The target is a YheU family protein from Gammaproteobacteria, possibly just one domain of it: MIIPYEQLHPDTLNALIEEFVSRDGTDYGTNEISLAAKVEQVRCKLAAGEAVILFSESKGLCNIVHKDML

The binder is a nanobody, and it starts as: QVQLVESVGGLVQPGDSLRLSCAASGPNYHEYNFAWFRQVPGKEREFVSHIDRLFLEDYADSVEGRFTISRDSAKRTVYLQMNTLAPEDTAAYYCAARRPTRLSPLDAKYYDSWGQGTLVTVSS

Co-folded model of the target and the binder:
Amino acid sequence: MIIPYEQLHPDTLNALIEEFVSRDGTDYGTNEISLAAKVEQVRCKLAAGEAVILFSESKGLCNIVHKDML
Amino acid sequence: QVQLVESVGGLVQPGDSLRLSCAASGPNYHEYNFAWFRQVPGKEREFVSHIDRLFLEDYADSVEGRFTISRDSAKRTVYLQMNTLAPEDTAAYYCAARRPTRLSPLDAKYYDSWGQGTLVTVSS
């Protein structure tokens, strides 16, 4: 199920983006300053419709994926 | 495992543009992050650019604003558009791939798959 990113509370959206950037699909190693830059890039991808939020009812989890995976 | 093949490079003049492509064959293209590195004889491979599974881009300071990395899911290809080329951009360019990891994308040792390299020469 695709969730419009605008429907999430700002804090919930930020936490989801930070989790993605820190664990899945981004790689920053010891470069923690670039984490904020990566978070902003994901926000831009969501705003442009190039990334989407998927909710799995069976797992109760949200993921961020590129639209090409749909 | 992914196999990588770079396009033919070239000899260009300062200020010219050149586009490199890297064909990625094998299963699981969508699961890889890709990067470009370059190497001048006598030096270590230098990070140029990285693109992840969300198409997020990273660049070395020396190329930011001039080079653009992209990926095309349908063609299973990674590109490096190099604009405003200068003699200091002369190098062998390598396409590299790895699965997502928390380890630094800047370090060549964390990449599992490499192309054979292609020479780009920017003359005066």

The site combines a nonpolar patch around target F20, V42, I64 and V65 with charged neighbours, including D24, K38 and K45. The nanobody meets it mostly through CDR2, with further contacts from CDR1, CDR3 and the framework. Numbering runs sequentially along each chain, and substitutions always belong to the binder. Nothing here is measured: structures and binding effects alike are computed.

Is R102Y+L103R worth making? Both positions lie in CDR3, where R102 hydrogen-bonds to the backbone of target S22 and L103 grazes target D27.

Prediction: Probably, yes; a gain in binding is expected. Y102 rests against target S22 and R23, while R103 only brushes target G25. A broad ring may cover this helical surface better than a flexible arginine, though the pair shares the credit. Both substitutions carry forward into the best design so far.

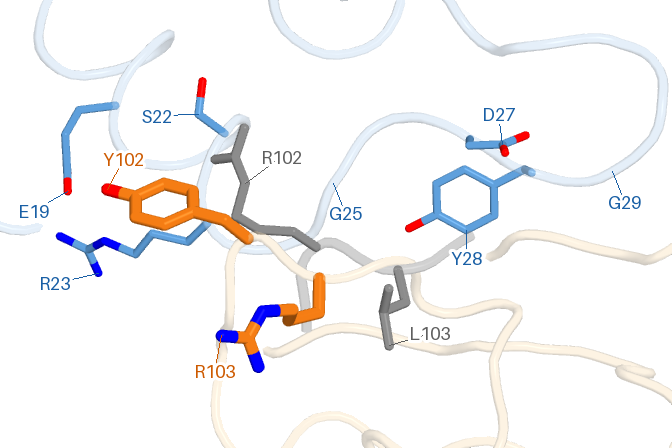
R102Y+L103R near target S22, R23, G25 and D27, with old side chains gray, new ones orange and target residues blue. The close-ups each come from a single predicted structure, whose polar contacts are dashed; the text counts only contacts that most of the models share.

Does L54F+D58I disrupt association with the target? In CDR2, L54 nestles among target F20, V42, I64, V65 and H66, and D58 forms a salt bridge with target K38.

Prediction: Yes, severely, and the complex cannot be modelled with confidence. Phenylalanine may be too bulky for the patch, and isoleucine cannot pair with a lysine's charge.

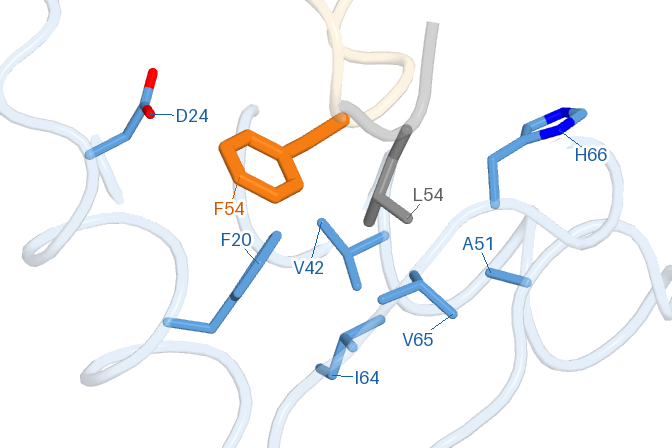
L54F among target F20, V42, I64, V65 and H66.

Would you say F55G+T101S pushes affinity up or down? F55 in CDR2 leans on target H66, and T101 in CDR3 makes a backbone-to-backbone hydrogen bond with target R23.

Prediction: Far down, with no dependable binding pose. Glycine removes the ring and loosens the loop. Serine could in principle keep a backbone bond, so F55G is the likelier cause, although it is not tested alone.

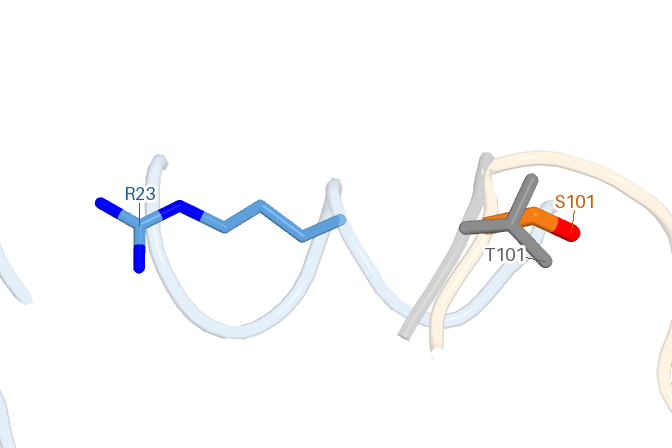
T101S beside target R23.

Does N33Y+P105L make the nanobody bind better? N33 in CDR1 hydrogen-bonds to target D24, while P105 in CDR3 now just skims target D27.

Prediction: No, it binds far worse, and its placement is uncertain. A large ring probably cannot reproduce asparagine's short polar link. The contribution of P105L is unclear.

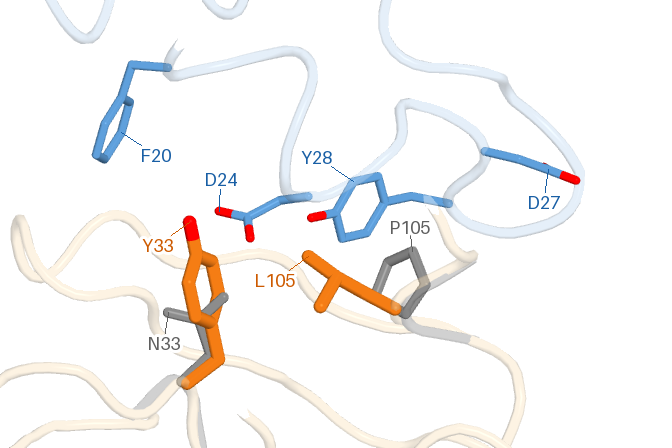
N33Y+P105L laid onto the earlier design's pose, near target F20, D24, D27 and Y28.

Is binding gained or reduced with P100L+L106H? In CDR3, P100 lightly contacts target R23 and D24, and L106 lies against target D27.

Prediction: Greatly reduced, and no reliable complex emerges. These modest contacts hardly explain so large a loss. Proline restricts the backbone, so it may be helping to shape the loop.

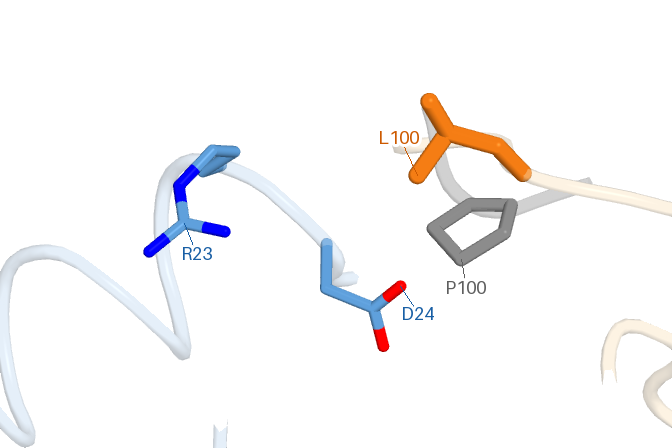
P100L next to target R23 and D24.

Does binding survive H50N+R53Y intact? In CDR2, H50 has no lasting contact with the target. R53, salt-bridged to target D24 at the start, only grazes target F20 and H66 in the best design so far.

Prediction: No, it weakens, and the pose becomes doubtful. There is little direct contact to lose, so the cause may lie in loop support or the removal of a positive charge.

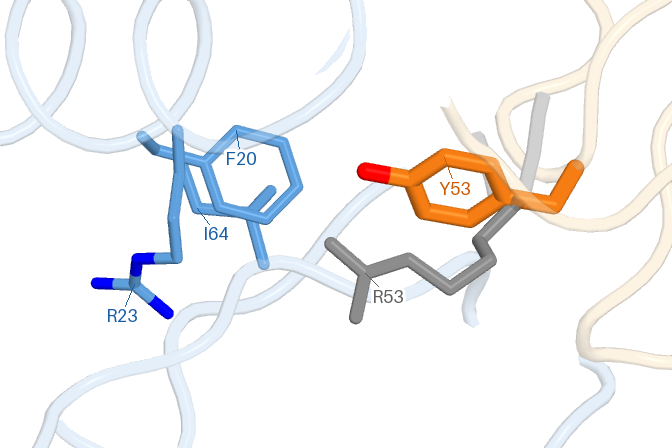
R53Y near target F20, R23 and I64.

What about D52E+R103T: is it worthwhile? D52 in CDR2 sits close to target D24, another negative charge, and R103 has only its faint contact with target G25.

Prediction: Probably not; binding is expected to fall steeply, with no trustworthy pose. Glutamate keeps the repulsion and adds length in what may be a tight spot. Threonine also removes a positive charge near an acidic stretch of the target.

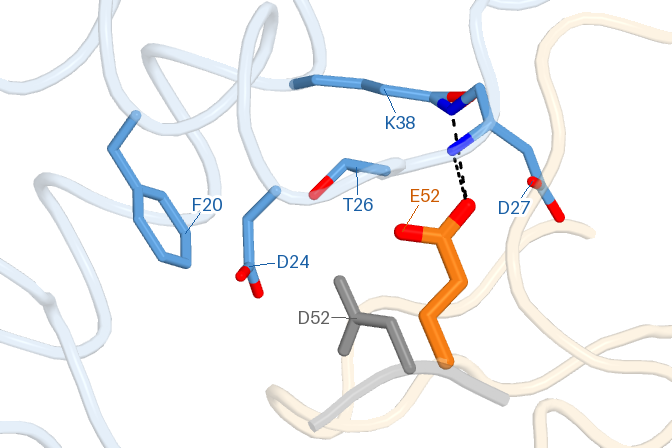
D52E near target F20, D24 and K38.

Is association disrupted by R53Y+L56N? R53 brushes target F20 and H66, while L56, also in CDR2, lies along target Q41 and K45.

Prediction: Yes, heavily, and the binder finds no convincing position. Those target side chains have polar tips but hydrocarbon stems, which probably suit leucine better than a short amide. R53Y has now appeared in two losing pairs, however, so it may share the blame.

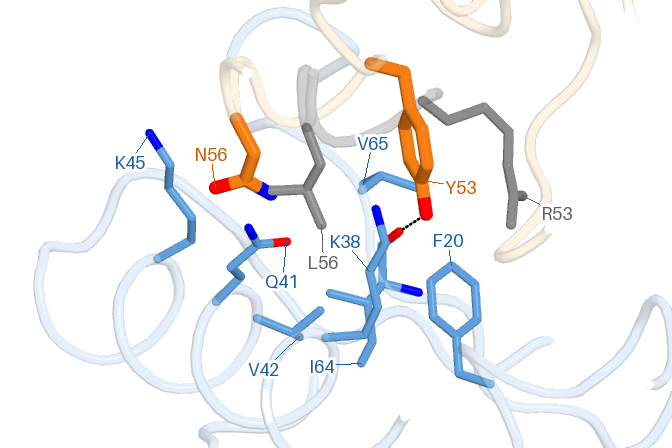
R53Y+L56N facing target F20, Q41, V42 and K45.

Which way does N33R+T101R move affinity? N33 supplies the hydrogen bond to target D24, and T101 the backbone bond to target R23.

Prediction: Sharply down, leaving the pose unresolved. Arginine might seem a natural partner for D24, but both new side chains are long and may crowd these close contacts. R101 could also be repelled by target R23.

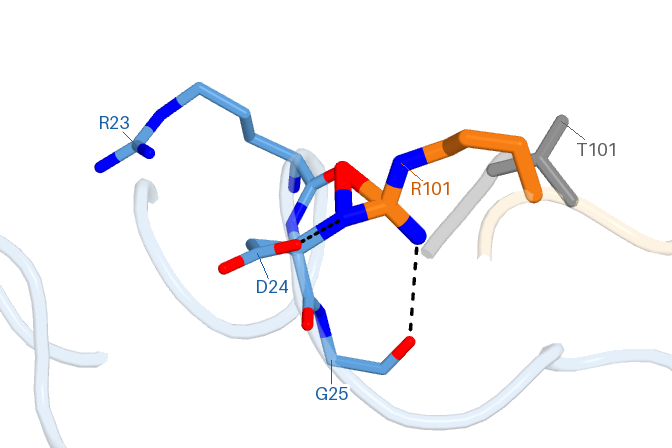
T101R beside target R23, D24 and G25.

A quick one: does L54D+Y102L improve binding? L54 occupies the nonpolar patch around target F20 and I64, and Y102 covers target S22 and R23.

Prediction: No, binding is much worse, and no firm pose is found. Burying a carboxylate among nonpolar groups is costly, which could be reason enough. Leucine at 102 also gives up the flat ring.

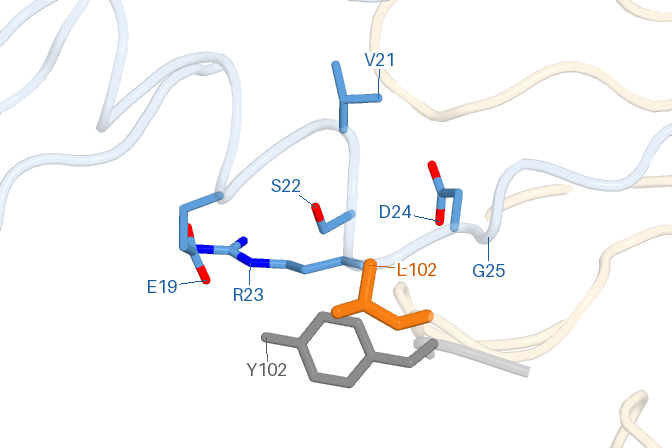
Y102L laid onto the earlier design's pose, near target E19, S22 and R23.

Does N33K gain binding or lose it? It replaces the asparagine that hydrogen-bonds to target D24.

Prediction: It loses binding, and confidence in the pose goes too. With a single substitution, the loss belongs to position 33. An opposite charge is evidently not enough here, and the length and geometry of the amide probably matter more.

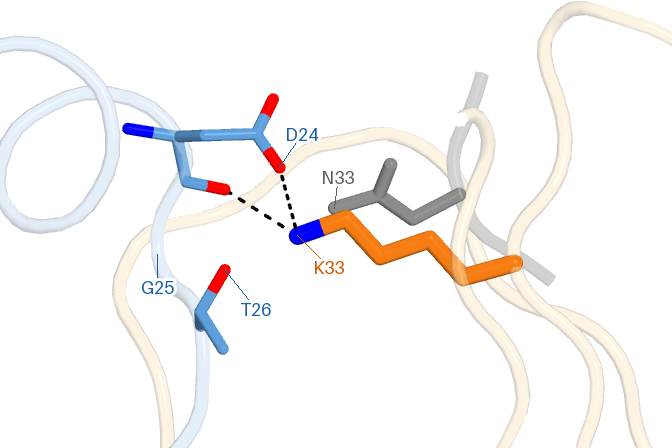
N33K near target D24, G25 and T26.

Does binding come through H30N+D58T intact? H30 in CDR1 rests against target D68 and M69, and D58 pairs with target K38.

Prediction: No, it weakens, without a well-defined complex. Threonine is polar but cannot form the salt bridge, and asparagine offers less surface than histidine. Either could account for the drop.

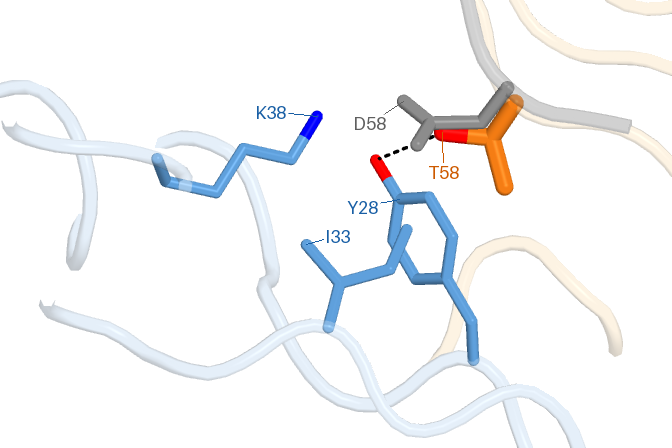
D58T near target Y28, I33 and K38.

Is there a case for D58L+Y102F? Here the old residues are the salt-bridge partner of target K38 and the tyrosine lying over target S22 and R23.

Prediction: Probably not; a large fall in binding is expected, and the pose is unreliable. Every design lacking D58 has lost ground, which suggests that its charge matters. Each carries a second substitution, though, in this case one that removes the tyrosine hydroxyl.

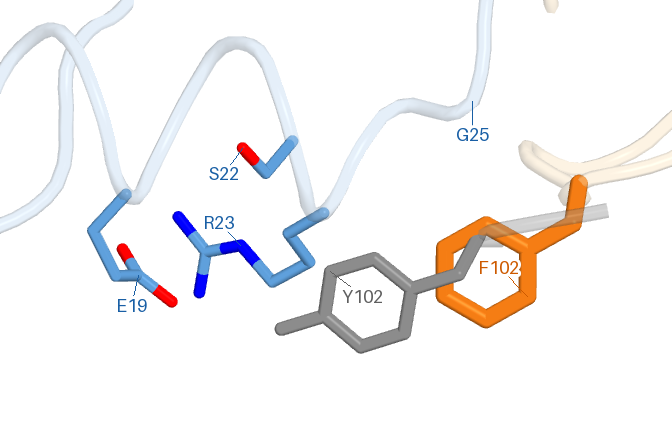
Y102F near target E19, S22, R23 and G25.

Does P100L+Y102F disturb the association? Within CDR3, P100 skims target R23 and D24, and Y102 contacts target S22 and R23.

Prediction: Yes, badly, and the binder cannot be placed securely. D58 is retained, so its salt bridge cannot be the whole story. Both substitutions have appeared in other losing pairs, and we cannot separate loop shape from the missing hydroxyl.

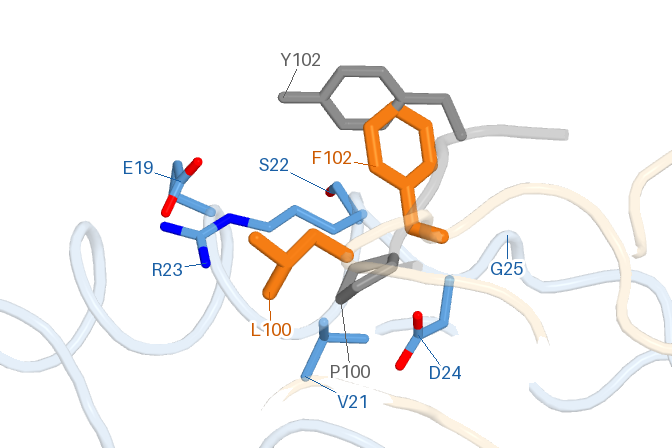
P100L+Y102F laid onto the earlier design's pose, near target E19, S22, R23 and D24.

In your view, does L54V+P105F send affinity up or down? L54 sits against target F20, V42, I64, V65 and H66, whereas P105 scarcely reaches target D27.

Prediction: Up. V54 keeps target F20, I64 and V65, gives up V42 and H66, and adds A51 and K45, with a backbone hydrogen bond to the latter. F105 spreads over target G25, T26 and D27. Elsewhere, binder R53 gains a backbone bond with target H66 and contact with M69, and binder Y102 hydrogen-bonds to target E19. The interface seems to settle differently, and neither substitution can claim the gain alone. Both stay, making this the best design so far.

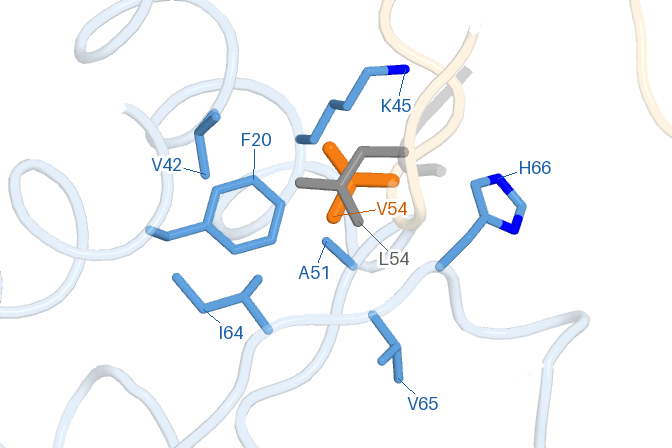
L54V among target F20, V42, K45, A51, I64 and V65.

Does E31Y+N33E give tighter binding? In CDR1, E31 makes no persistent target contact, and N33 still hydrogen-bonds to target D24.

Prediction: No, it gives much weaker binding and an uncertain pose. Glutamate would put a negative charge beside D24, probably turning attraction into repulsion. The contacts say little about E31Y.

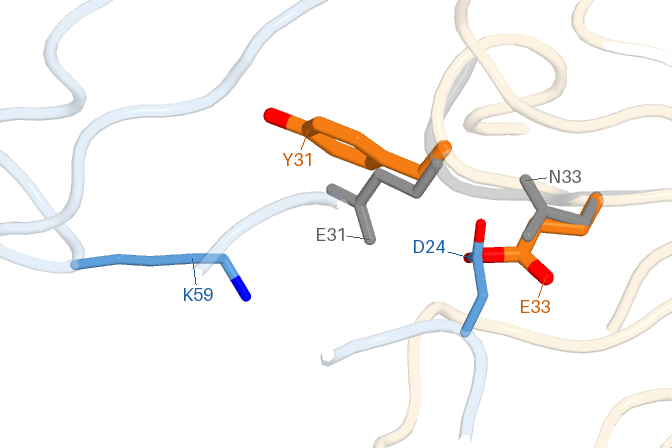
E31Y+N33E with target D24 and K59.

Is binding gained or reduced with V54I? V54 touches target F20, K45, A51, I64 and V65, and has the backbone hydrogen bond to K45.

Prediction: Gained. I54 keeps those neighbours and recovers target V42, though the bond to K45 is no longer seen. Framework S73 hydrogen-bonds to target D68, while binder R53 loses its links to target H66 and M69, and binder F105 its packing against target G25. Isoleucine keeps valine's branching and adds one carbon, which probably fills the patch more fully. This substitution earns the gain by itself and joins the best design so far.

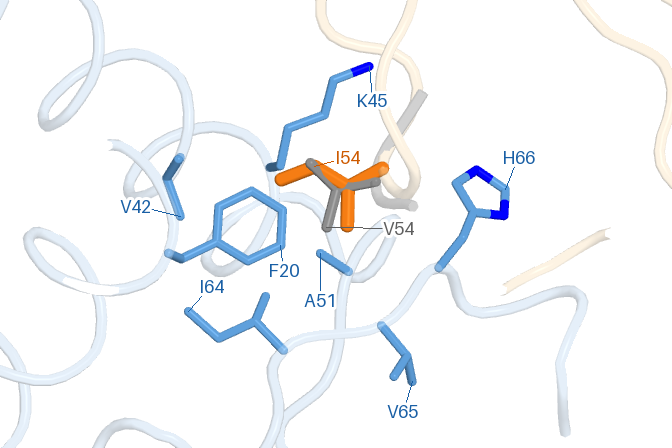
V54I among target F20, V42, K45, A51, I64 and V65.

Does binding survive N33D+P100Q? N33 hydrogen-bonds to target D24, and P100 now sits against target R23.

Prediction: No, it weakens greatly. Q100 still contacts R23, but D33 sets a like charge next to D24. Binder D52 loses its packing with target F20 and D24, and binder T101 its backbone bond with target R23. Aspartate is nearly asparagine's shape, so repulsion is a plausible cause, although losing the proline may contribute.

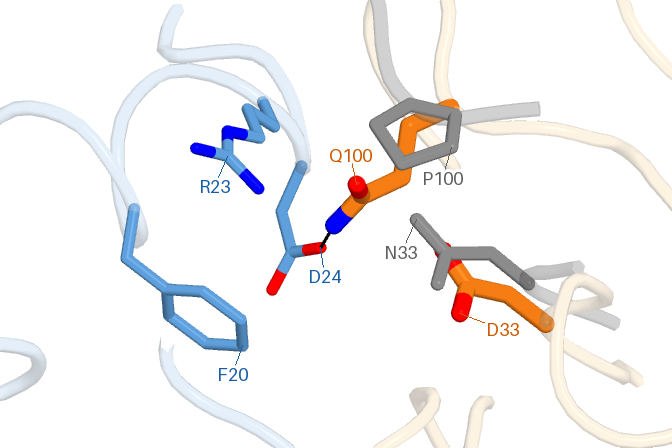
N33D+P100Q near target F20, R23 and D24.

The best design overall carries L54I+R102Y+L103R+P105F relative to the start. It is predicted to bind far better, with a confidently modelled interface: QVQLVESVGGLVQPGDSLRLSCAASGPNYHEYNFAWFRQVPGKEREFVSHIDRIFLEDYADSVEGRFTISRDSAKRTVYLQMNTLAPEDTAAYYCAARRPTYRSFLDAKYYDSWGQGTLVTVSS

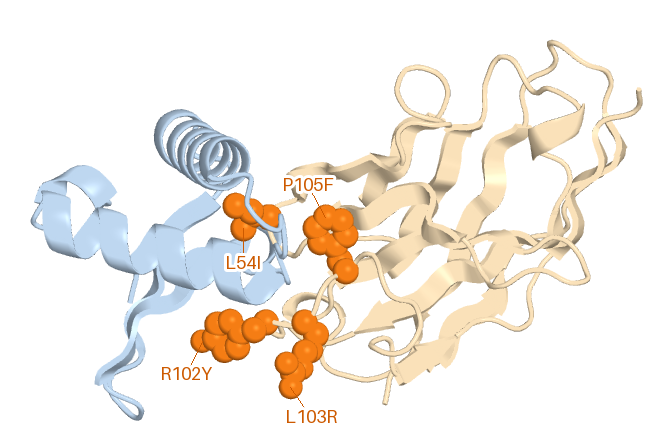
The whole final complex, with the target pale blue, the binder pale orange and side chains that differ from the start as orange spheres.

So what does this target want? The predictions favor a medium-sized aliphatic side chain at binder position 54, with isoleucine preferred to valine, set among target F20, V42, K45, A51, I64 and V65. They also favor the small neutral amide of N33 opposite target D24. These two positions have the clearest evidence, because each is changed alone.

The remaining preferences are inferred from pairs. In CDR2, the predictions favor keeping F55 against target H66, L56 along target Q41 and K45, and a negative D58 for target K38. In CDR3, they favor P100 and T101 beside target R23, tyrosine at 102 to cover target S22 and R23 and hydrogen-bond to E19, and phenylalanine at 105, whose backbone bonds to target G25 in the final model. R103 is retained with no clear role of its own.

The predictions argue against an aromatic ring or a charge at 54, against bulk or either charge at 33, and against neutralizing 58. Even lightly engaged residues such as R53 and P100 appear risky to replace.